# Side-chain edits to a minibinder against a TetR-family protein

The starting design is a 93-residue minibinder that lays its first helix along a largely helical face of the target, a TetR-family regulatory protein from Bacillota. A loop and the second helix add peripheral contacts. Every structure and outcome here is a prediction, with no measured affinity behind it.

Target sequence: MNKSESKYFATAARMDEAFLALLDKKNFAYITVKEICEVAGVNRSTFYLHYETMADLLSESVSHMNEQFLAHMEKDTDAFVTKLRDCPLDELYLITPEYLTPYLGYIEQHKRLFCTATENAAVLEMDKSYERMLRHVFTPILDRYGVPE

Starting binder: SKLAKKKGKLTKKEKKELKKERKNFRRNKKAKNQAIRAINQLIKIIEEILEKIGDNEDYEEQRKEYEEILKELKEMKEEIIENIAEKAKEVYG

Backbone model:
């Protein structure tokens, strides 16, 4: 990766971090491009190089969160499967919560972003079947281990 | 969309609308593919649990629960794949 691409992605990461910090404090509807730029330490032309709208930023932030979650899940699955194979059958219940604990922590850490995305589905132009599929991916995990929402 | 199927030259406004529809499709497709990846990991885990339980009668109730979950996951995956194909046809013909 060359220097221009590295700076481009580093700048996007700073704006994403600014966005997540602002989401902890206030509703997505009240977060402005000006605020993102001020917190991230970039000018408005830099924002518009990456995004057309605040909705584009929200969509990319959710996509990035999902990618990070999947990377953790995919990385750890082989080790977990090995533990499943070696586990006595009557101890299987001890291992399934252990597998999910890191992912539950990750979801809790990003809960505000996840909720914001579902609340703003129309702004993100999500179709209804996509929104339902997203919920069905996480519902078995959340229901099984009693995580709120 | 009707614009993706329209014969003849699109107006400047119609080209912009079609471009927006295709951008939205690509964004949703990326998210749907991310969901498929998560479903595949869950299927892998459930299949290993079912292999471990085998035909053990002491665990027949748990076996039925996992088999139902596995069936639902596979059906959901198939629905997502079909939905991507249907939406692609709507925006690209």
């Amino acid at each position: 990766m060359n220097k221009s691409e590295s700076k481009y992605f580093a700048t996007a990461a700073r704006m994403d971090e600014a966005f997540l910090a602002l989401l902890d404090k206030k509703n997505f509807a009240y977060i402005t491009v000006k605020e993102i730029c001020e917190v991230a330490g970039v000018n408005r032309s830099t924002f518009y190089l990456h995004y057309e709208t605040m909705a584009d930023l929200l969509s990319e932030s959710v996509s990035h969160m999902n990618e990070q979650f999947l990377a953790h899940m995919e990385k750890d699955t082989d080790a977990f499967v090995t533990k499943l194979r070696d586990c006595p059958l009557d101890e299987l219940y001890l291992i399934t919560p252990e597998y999910l604990t890191p992912y539950l922590g990750y979801i809790e850490q990003h809960k505000r972003l996840f909720c914001t995305a579902t609340e703003n589905a129309a702004v993100l132009e999500m179709d209804k079947s996509y929104e339902r599929m997203l919920r069905h991916v996480f519902t078995p995990i959340l229901d099984r281990y009693g995580v709120p929402e | 969309s009707k614009l993706a199927k329209k014969k003849g030259k699109l107006t400047k406004k119609e080209k912009k609308e079609l471009k927006k529809e295709r951008k939205n499709f690509r964004r949703n497709k990326k998210a749907k593919n991310q969901a498929i990846r998560a479903i595949n990991q869950l299927i892998k885990i459930i299949e290993e649990i079912l292999e471990k339980i085998g035909d053990n009668e002491d665990y027949e109730e748990q076996r039925k629960e996992y088999e139902e979950i596995l069936k639902e996951l596979k059906e959901m995956k198939e629905e997502i794949i079909e939905n991507i194909a249907e939406k692609a046809k709507e925006v690209y013909g």

Toward one end of the interface, binder Lys23, Arg27 and Arg37 pair with acidic target side chains. Farther along, binder Leu42, Ile45 and Ile49 cover a more hydrophobic stretch that includes target Met73, Phe80 and Leu84. All edits are to the binder.

1. Gln34Arg + Arg37Lys. Gln34 hydrogen-bonds to target Glu67 and the Ser63 backbone while resting on Asn66 and Leu70; Arg37 forms salt bridges with target Glu67 and Glu74 and also lies on Leu70. The mutant ranks lower than the starting design. It cannot be placed reliably on the target, so its contacts are unknown and neither edit can be singled out.

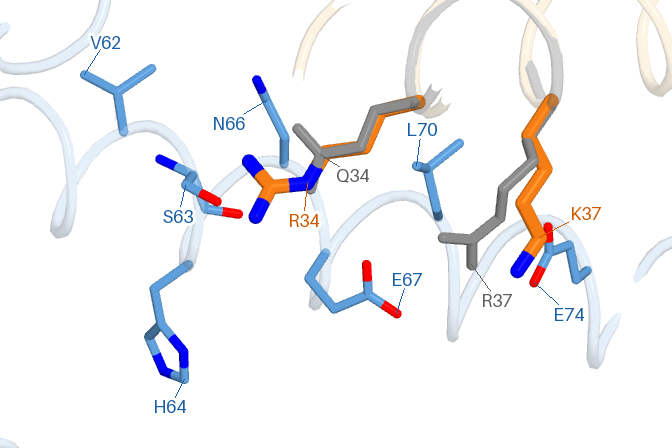
Gln34Arg + Arg37Lys laid onto the earlier pose, with old side chains gray, new ones orange, and target residues including Ser63, Glu67 and Glu74 blue. Here and below, any dashes link polar atoms that lie close in one sampled model; the discussion ignores those that don't recur across predictions.

2. Gln34Lys + Arg37Lys. The same pair, which shares target Glu67 and Leu70, now becomes two lysines. This ranks far lower than the start. Again the pose is uncertain; apparently positive charge alone cannot replace the hydrogen-bonding geometry of the original side chains.

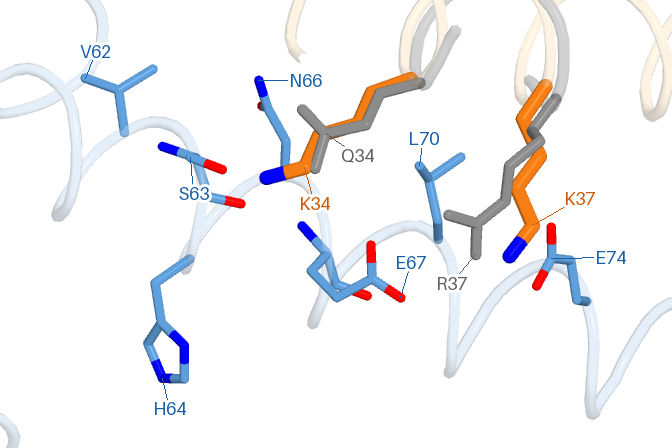
Gln34Lys + Arg37Lys laid onto the earlier pose, beside target Ser63, Glu67, Leu70 and Glu74.

3. Arg37Phe + Glu79Lys. Arg37 spans target Glu67 and Glu74, while Glu79, on the second helix, only grazes target Arg132. Against the start, the mutant ranks far lower. No dependable pose emerges. Phenylalanine cannot form salt bridges and lysine could repel Arg132, so either edit may contribute.

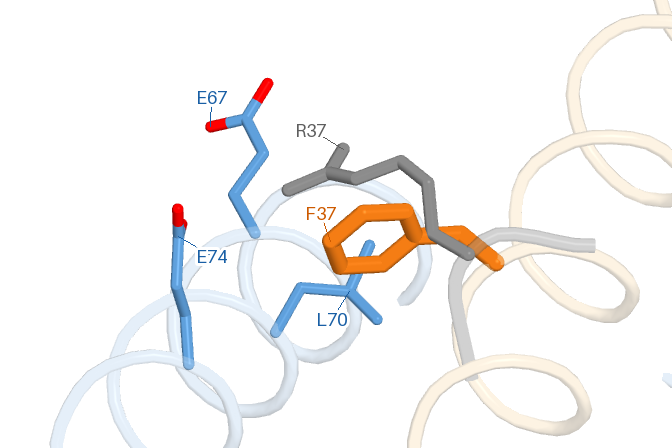
Arg37Phe with target Glu67, Leu70 and Glu74.

4. Lys30Tyr + Arg37Asn. Lys30 donates a hydrogen bond to target Ser63, and Arg37 holds the glutamates just described. The pair ranks lower, leaving the start as the best design so far. Its placement is unresolved, though removing two positive charges opposite an acidic surface is a plausible cost.

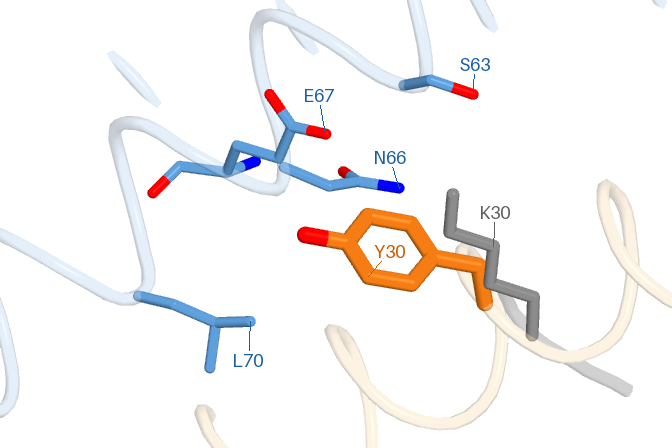
Lys30Tyr with target Ser63, Asn66, Glu67 and Leu70.

5. Leu42Arg. The leucine sits against target Met73 and Ile141. This mutant ranks higher than the start and becomes the best design so far. Arginine keeps the same neighbors, presumably through its aliphatic stem. Elsewhere, binder Ile49 shifts from target Leu84 to Phe80, binder Ile39 leaves target Val137, and binder Glu48 loses its salt bridge to target Arg85. These contacts do not explain the gain.

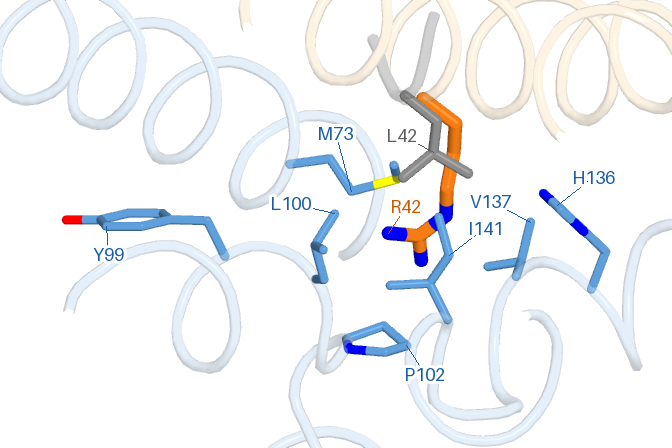
Leu42Arg among target Met73, Tyr99, Val137 and Ile141.

6. Ala35Tyr + Lys44Thr. Ala35 touches target Met133; Lys44 lies along target Thr77 and pairs with Asp78. The result ranks lower than the Arg42 design and is dropped. Tyrosine reaches target Tyr130 as well as Met133, but threonine scarcely meets Thr77, and binder Gln41 loses its hydrogen bond to that residue. The lost polar interactions, including the Asp78 salt bridge, may outweigh the added packing.

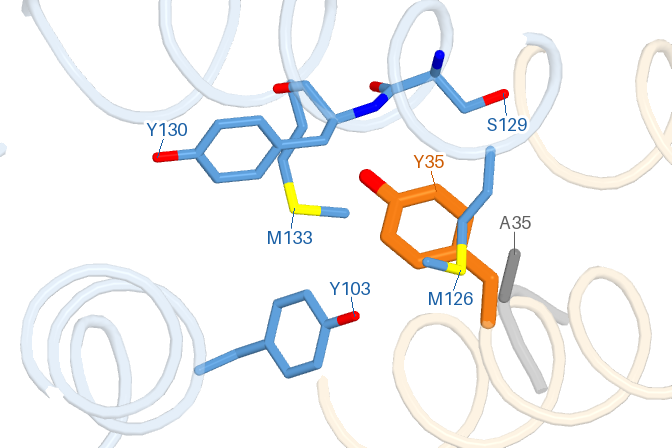
Ala35Tyr near target Met126, Tyr130 and Met133.

7. Glu79Phe. In the best design so far, Glu79 forms a salt bridge with target Arg132. With phenylalanine the design ranks lower, so glutamate stays. The ring finds no stable partner, and although some first-helix contacts appear or return, they seem not to repay the missing charge pair.

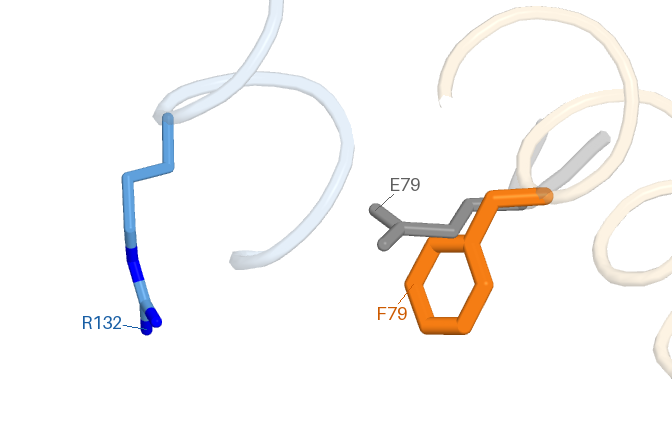
Glu79Phe opposite target Arg132.

8. Lys32Arg + Gln34Leu. Lys32 pairs with target Asp127, and Gln34 now hydrogen-bonds to target Asn66, Glu67 and the Ser63 backbone. The mutant ranks far lower than the Arg42 design. There is no trustworthy pose to inspect. Leucine's side chain cannot make those hydrogen bonds, which makes it the likelier cause, but the edits are not separated.

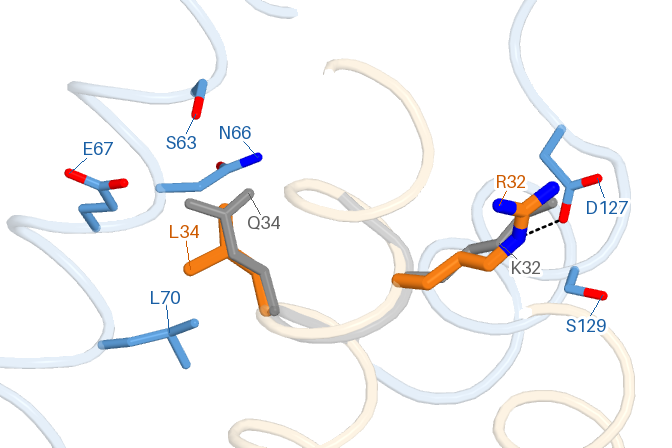
Lys32Arg + Gln34Leu with target Ser63, Asn66, Glu67 and Asp127.

9. Arg27Ile. Arg27 makes a salt bridge to target Asp56 and both touches and hydrogen-bonds to Ser59. This single edit ranks far lower and is discarded. The complex no longer has a well-defined arrangement, suggesting that the arginine is an anchor that a short, nonpolar side chain cannot replace.

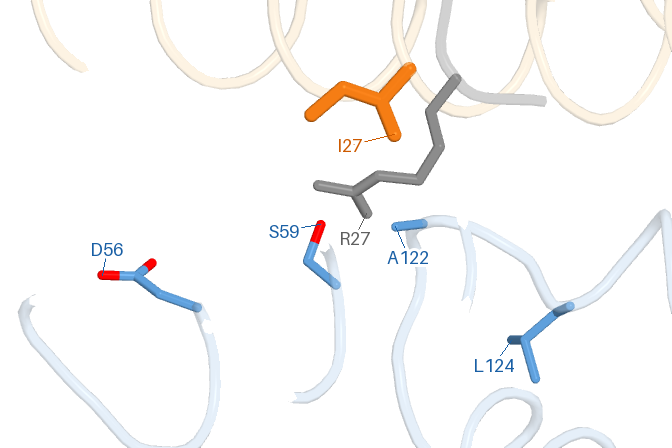
Arg27Ile with target Asp56, Ser59 and Leu124.

10. Ala31Leu + Ala38Phe. Ala31 touches target Tyr130, while Ala38 only brushes target Leu70, Met73 and Val137. Together the edits rank higher than the Arg42 design, and both carry forward. Leu31 nestles among target Val62, Ser63, Met126 and Tyr130, and Phe38 meets target Asn66, Phe69, Leu70 and Met73. The larger side chains probably fill space that the alanines leave empty, burying more hydrophobic surface.

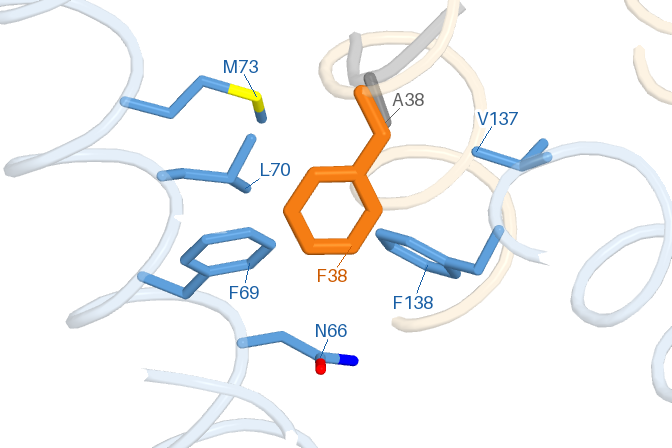
Ala38Phe among target Asn66, Phe69, Leu70 and Met73.

11. Lys23Arg + Asn83Glu. Lys23 pairs with target Glu52, and Asn83 hydrogen-bonds to target Asp127. The mutant ranks higher and takes over as the best design so far. Arg23 keeps the salt bridge; Glu83 gains a hydrogen bond to target Ser129 but sits against the like-charged Asp127. With such mixed changes, the source of the gain is unclear.

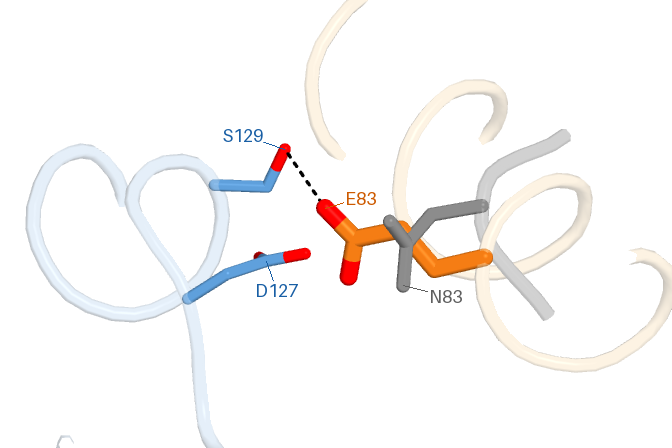
Asn83Glu beside target Asp127 and Ser129.

12. Lys20Arg + Arg23Asn. Lys20 rests against target Glu52, while Arg23 supplies the salt bridge to it. This combination ranks higher than the preceding design, and both edits are kept. Arg20 now both touches and pairs with Glu52, Asn23 has no lasting target contact, and binder Phe38 picks up target Met133. Position 20, a helical turn earlier, may present the charge at a better angle.

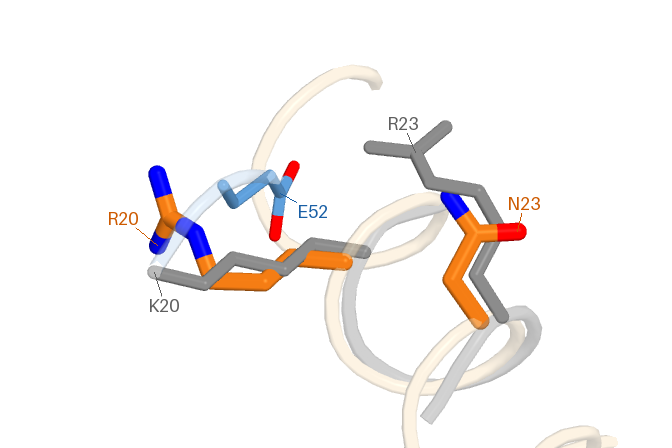
Lys20Arg + Arg23Asn with target Glu52.

13. Leu31Ala. The leucine currently contacts target Val62, Ser63, Leu124 and Met126. Restoring alanine ranks lower, so Leu31 stays. Ala31 touches only target Tyr130, and binder Asn28 loses its hydrogen bond to the target Leu124 backbone. This reversal isolates a contribution from Leu31, probably through filling space, while that of Phe38 alone remains untested.

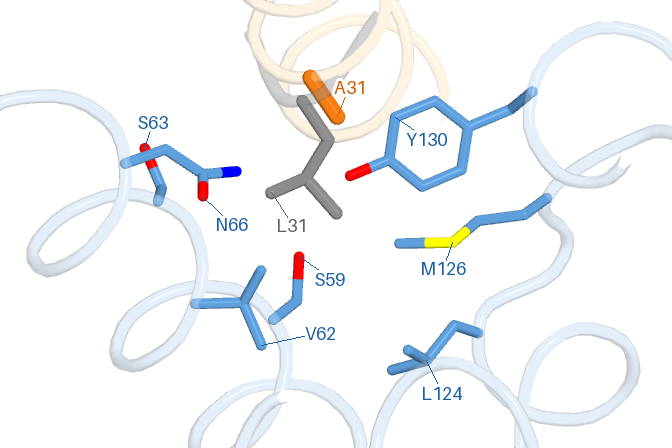
Leu31Ala among target Val62, Leu124, Met126 and Tyr130.

14. Arg37Trp. Arg37 still bridges target Glu67 and Glu74 across Leu70. The mutant ranks far lower than the best design so far. Tryptophan retains the Leu70 contact but neither salt bridge, and binder Gln34 loses its hydrogen bond to Glu67. Binder Lys30 switches from target Glu60 to Glu67, apparently without compensating. Packing alone seems insufficient at position 37.

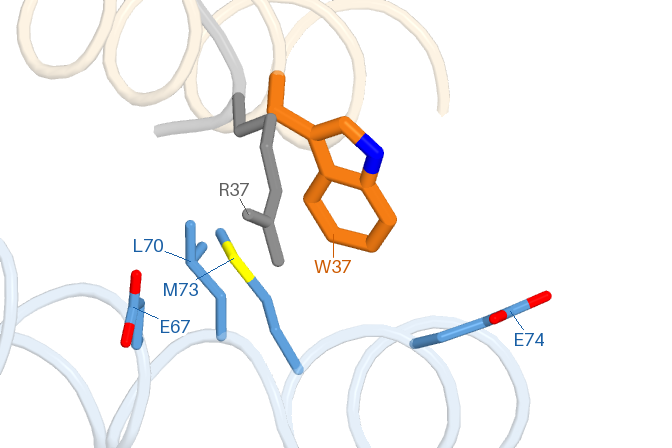
Arg37Trp with target Glu67, Leu70, Met73 and Glu74.

15. Lys52Arg. Lys52 hydrogen-bonds to the backbone of target Leu84, Arg85 and Cys87, and touches Cys87 and Leu89. The ranking is essentially unchanged, and lysine is retained. Arginine makes the same backbone hydrogen bonds with small shifts in nearby contacts, so either long, positive donor appears to suit this target helix end.

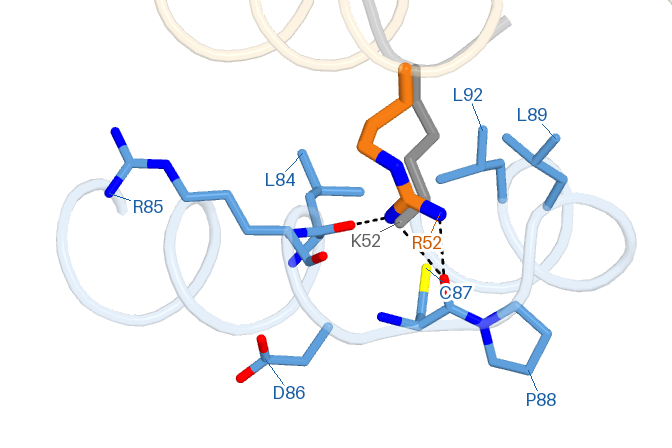
Lys52Arg beside target Leu84, Arg85, Cys87 and Leu89.

The best design overall is mutant 12, which ranks far higher than the start and has a confidently predicted interface. It carries Lys20Arg + Lys23Asn + Ala31Leu + Ala38Phe + Leu42Arg + Asn83Glu.

Final binder: SKLAKKKGKLTKKEKKELKRERNNFRRNKKLKNQAIRFINQRIKIIEEILEKIGDNEDYEEQRKEYEEILKELKEMKEEIIEEIAEKAKEVYG

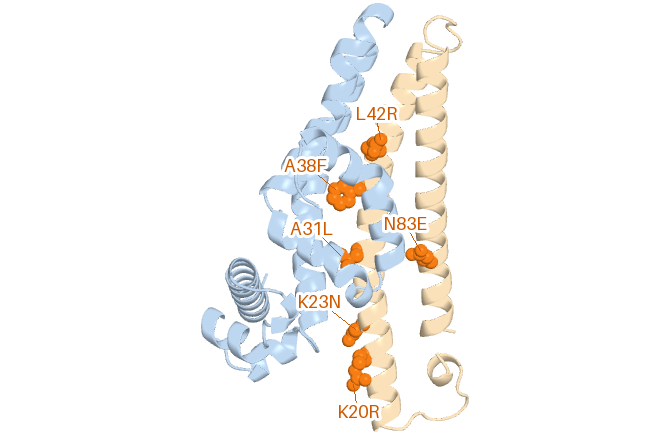
The final complex, with the target pale blue, the binder pale orange, and side chains that differ from the start as orange spheres.

The predictions favor a long helix that combines charged anchors with hydrophobic filling. Binder Arg27 faces target Asp56 and Glu60, and binder Arg37 faces target Glu67 and Glu74; a hydrophobic replacement at either position alone ranks far lower. Between them, glutamine at 34 supplies a hydrogen-bond network, and every mutant replacing it ranks lower, though always with a second edit. Leucine is preferred to alanine at 31 and arginine to leucine at 42. Phe38, Arg20 and Glu83 are favored as members of paired edits.

Toward the edges, the predictions support keeping binder Glu79 opposite target Arg132 and, less certainly, binder Lys44 opposite target Asp78, while position 52 accepts lysine or arginine. They disfavor trading an established salt bridge or hydrogen-bond network for hydrophobic bulk, which appears most useful where it fills space and leaves those polar contacts intact.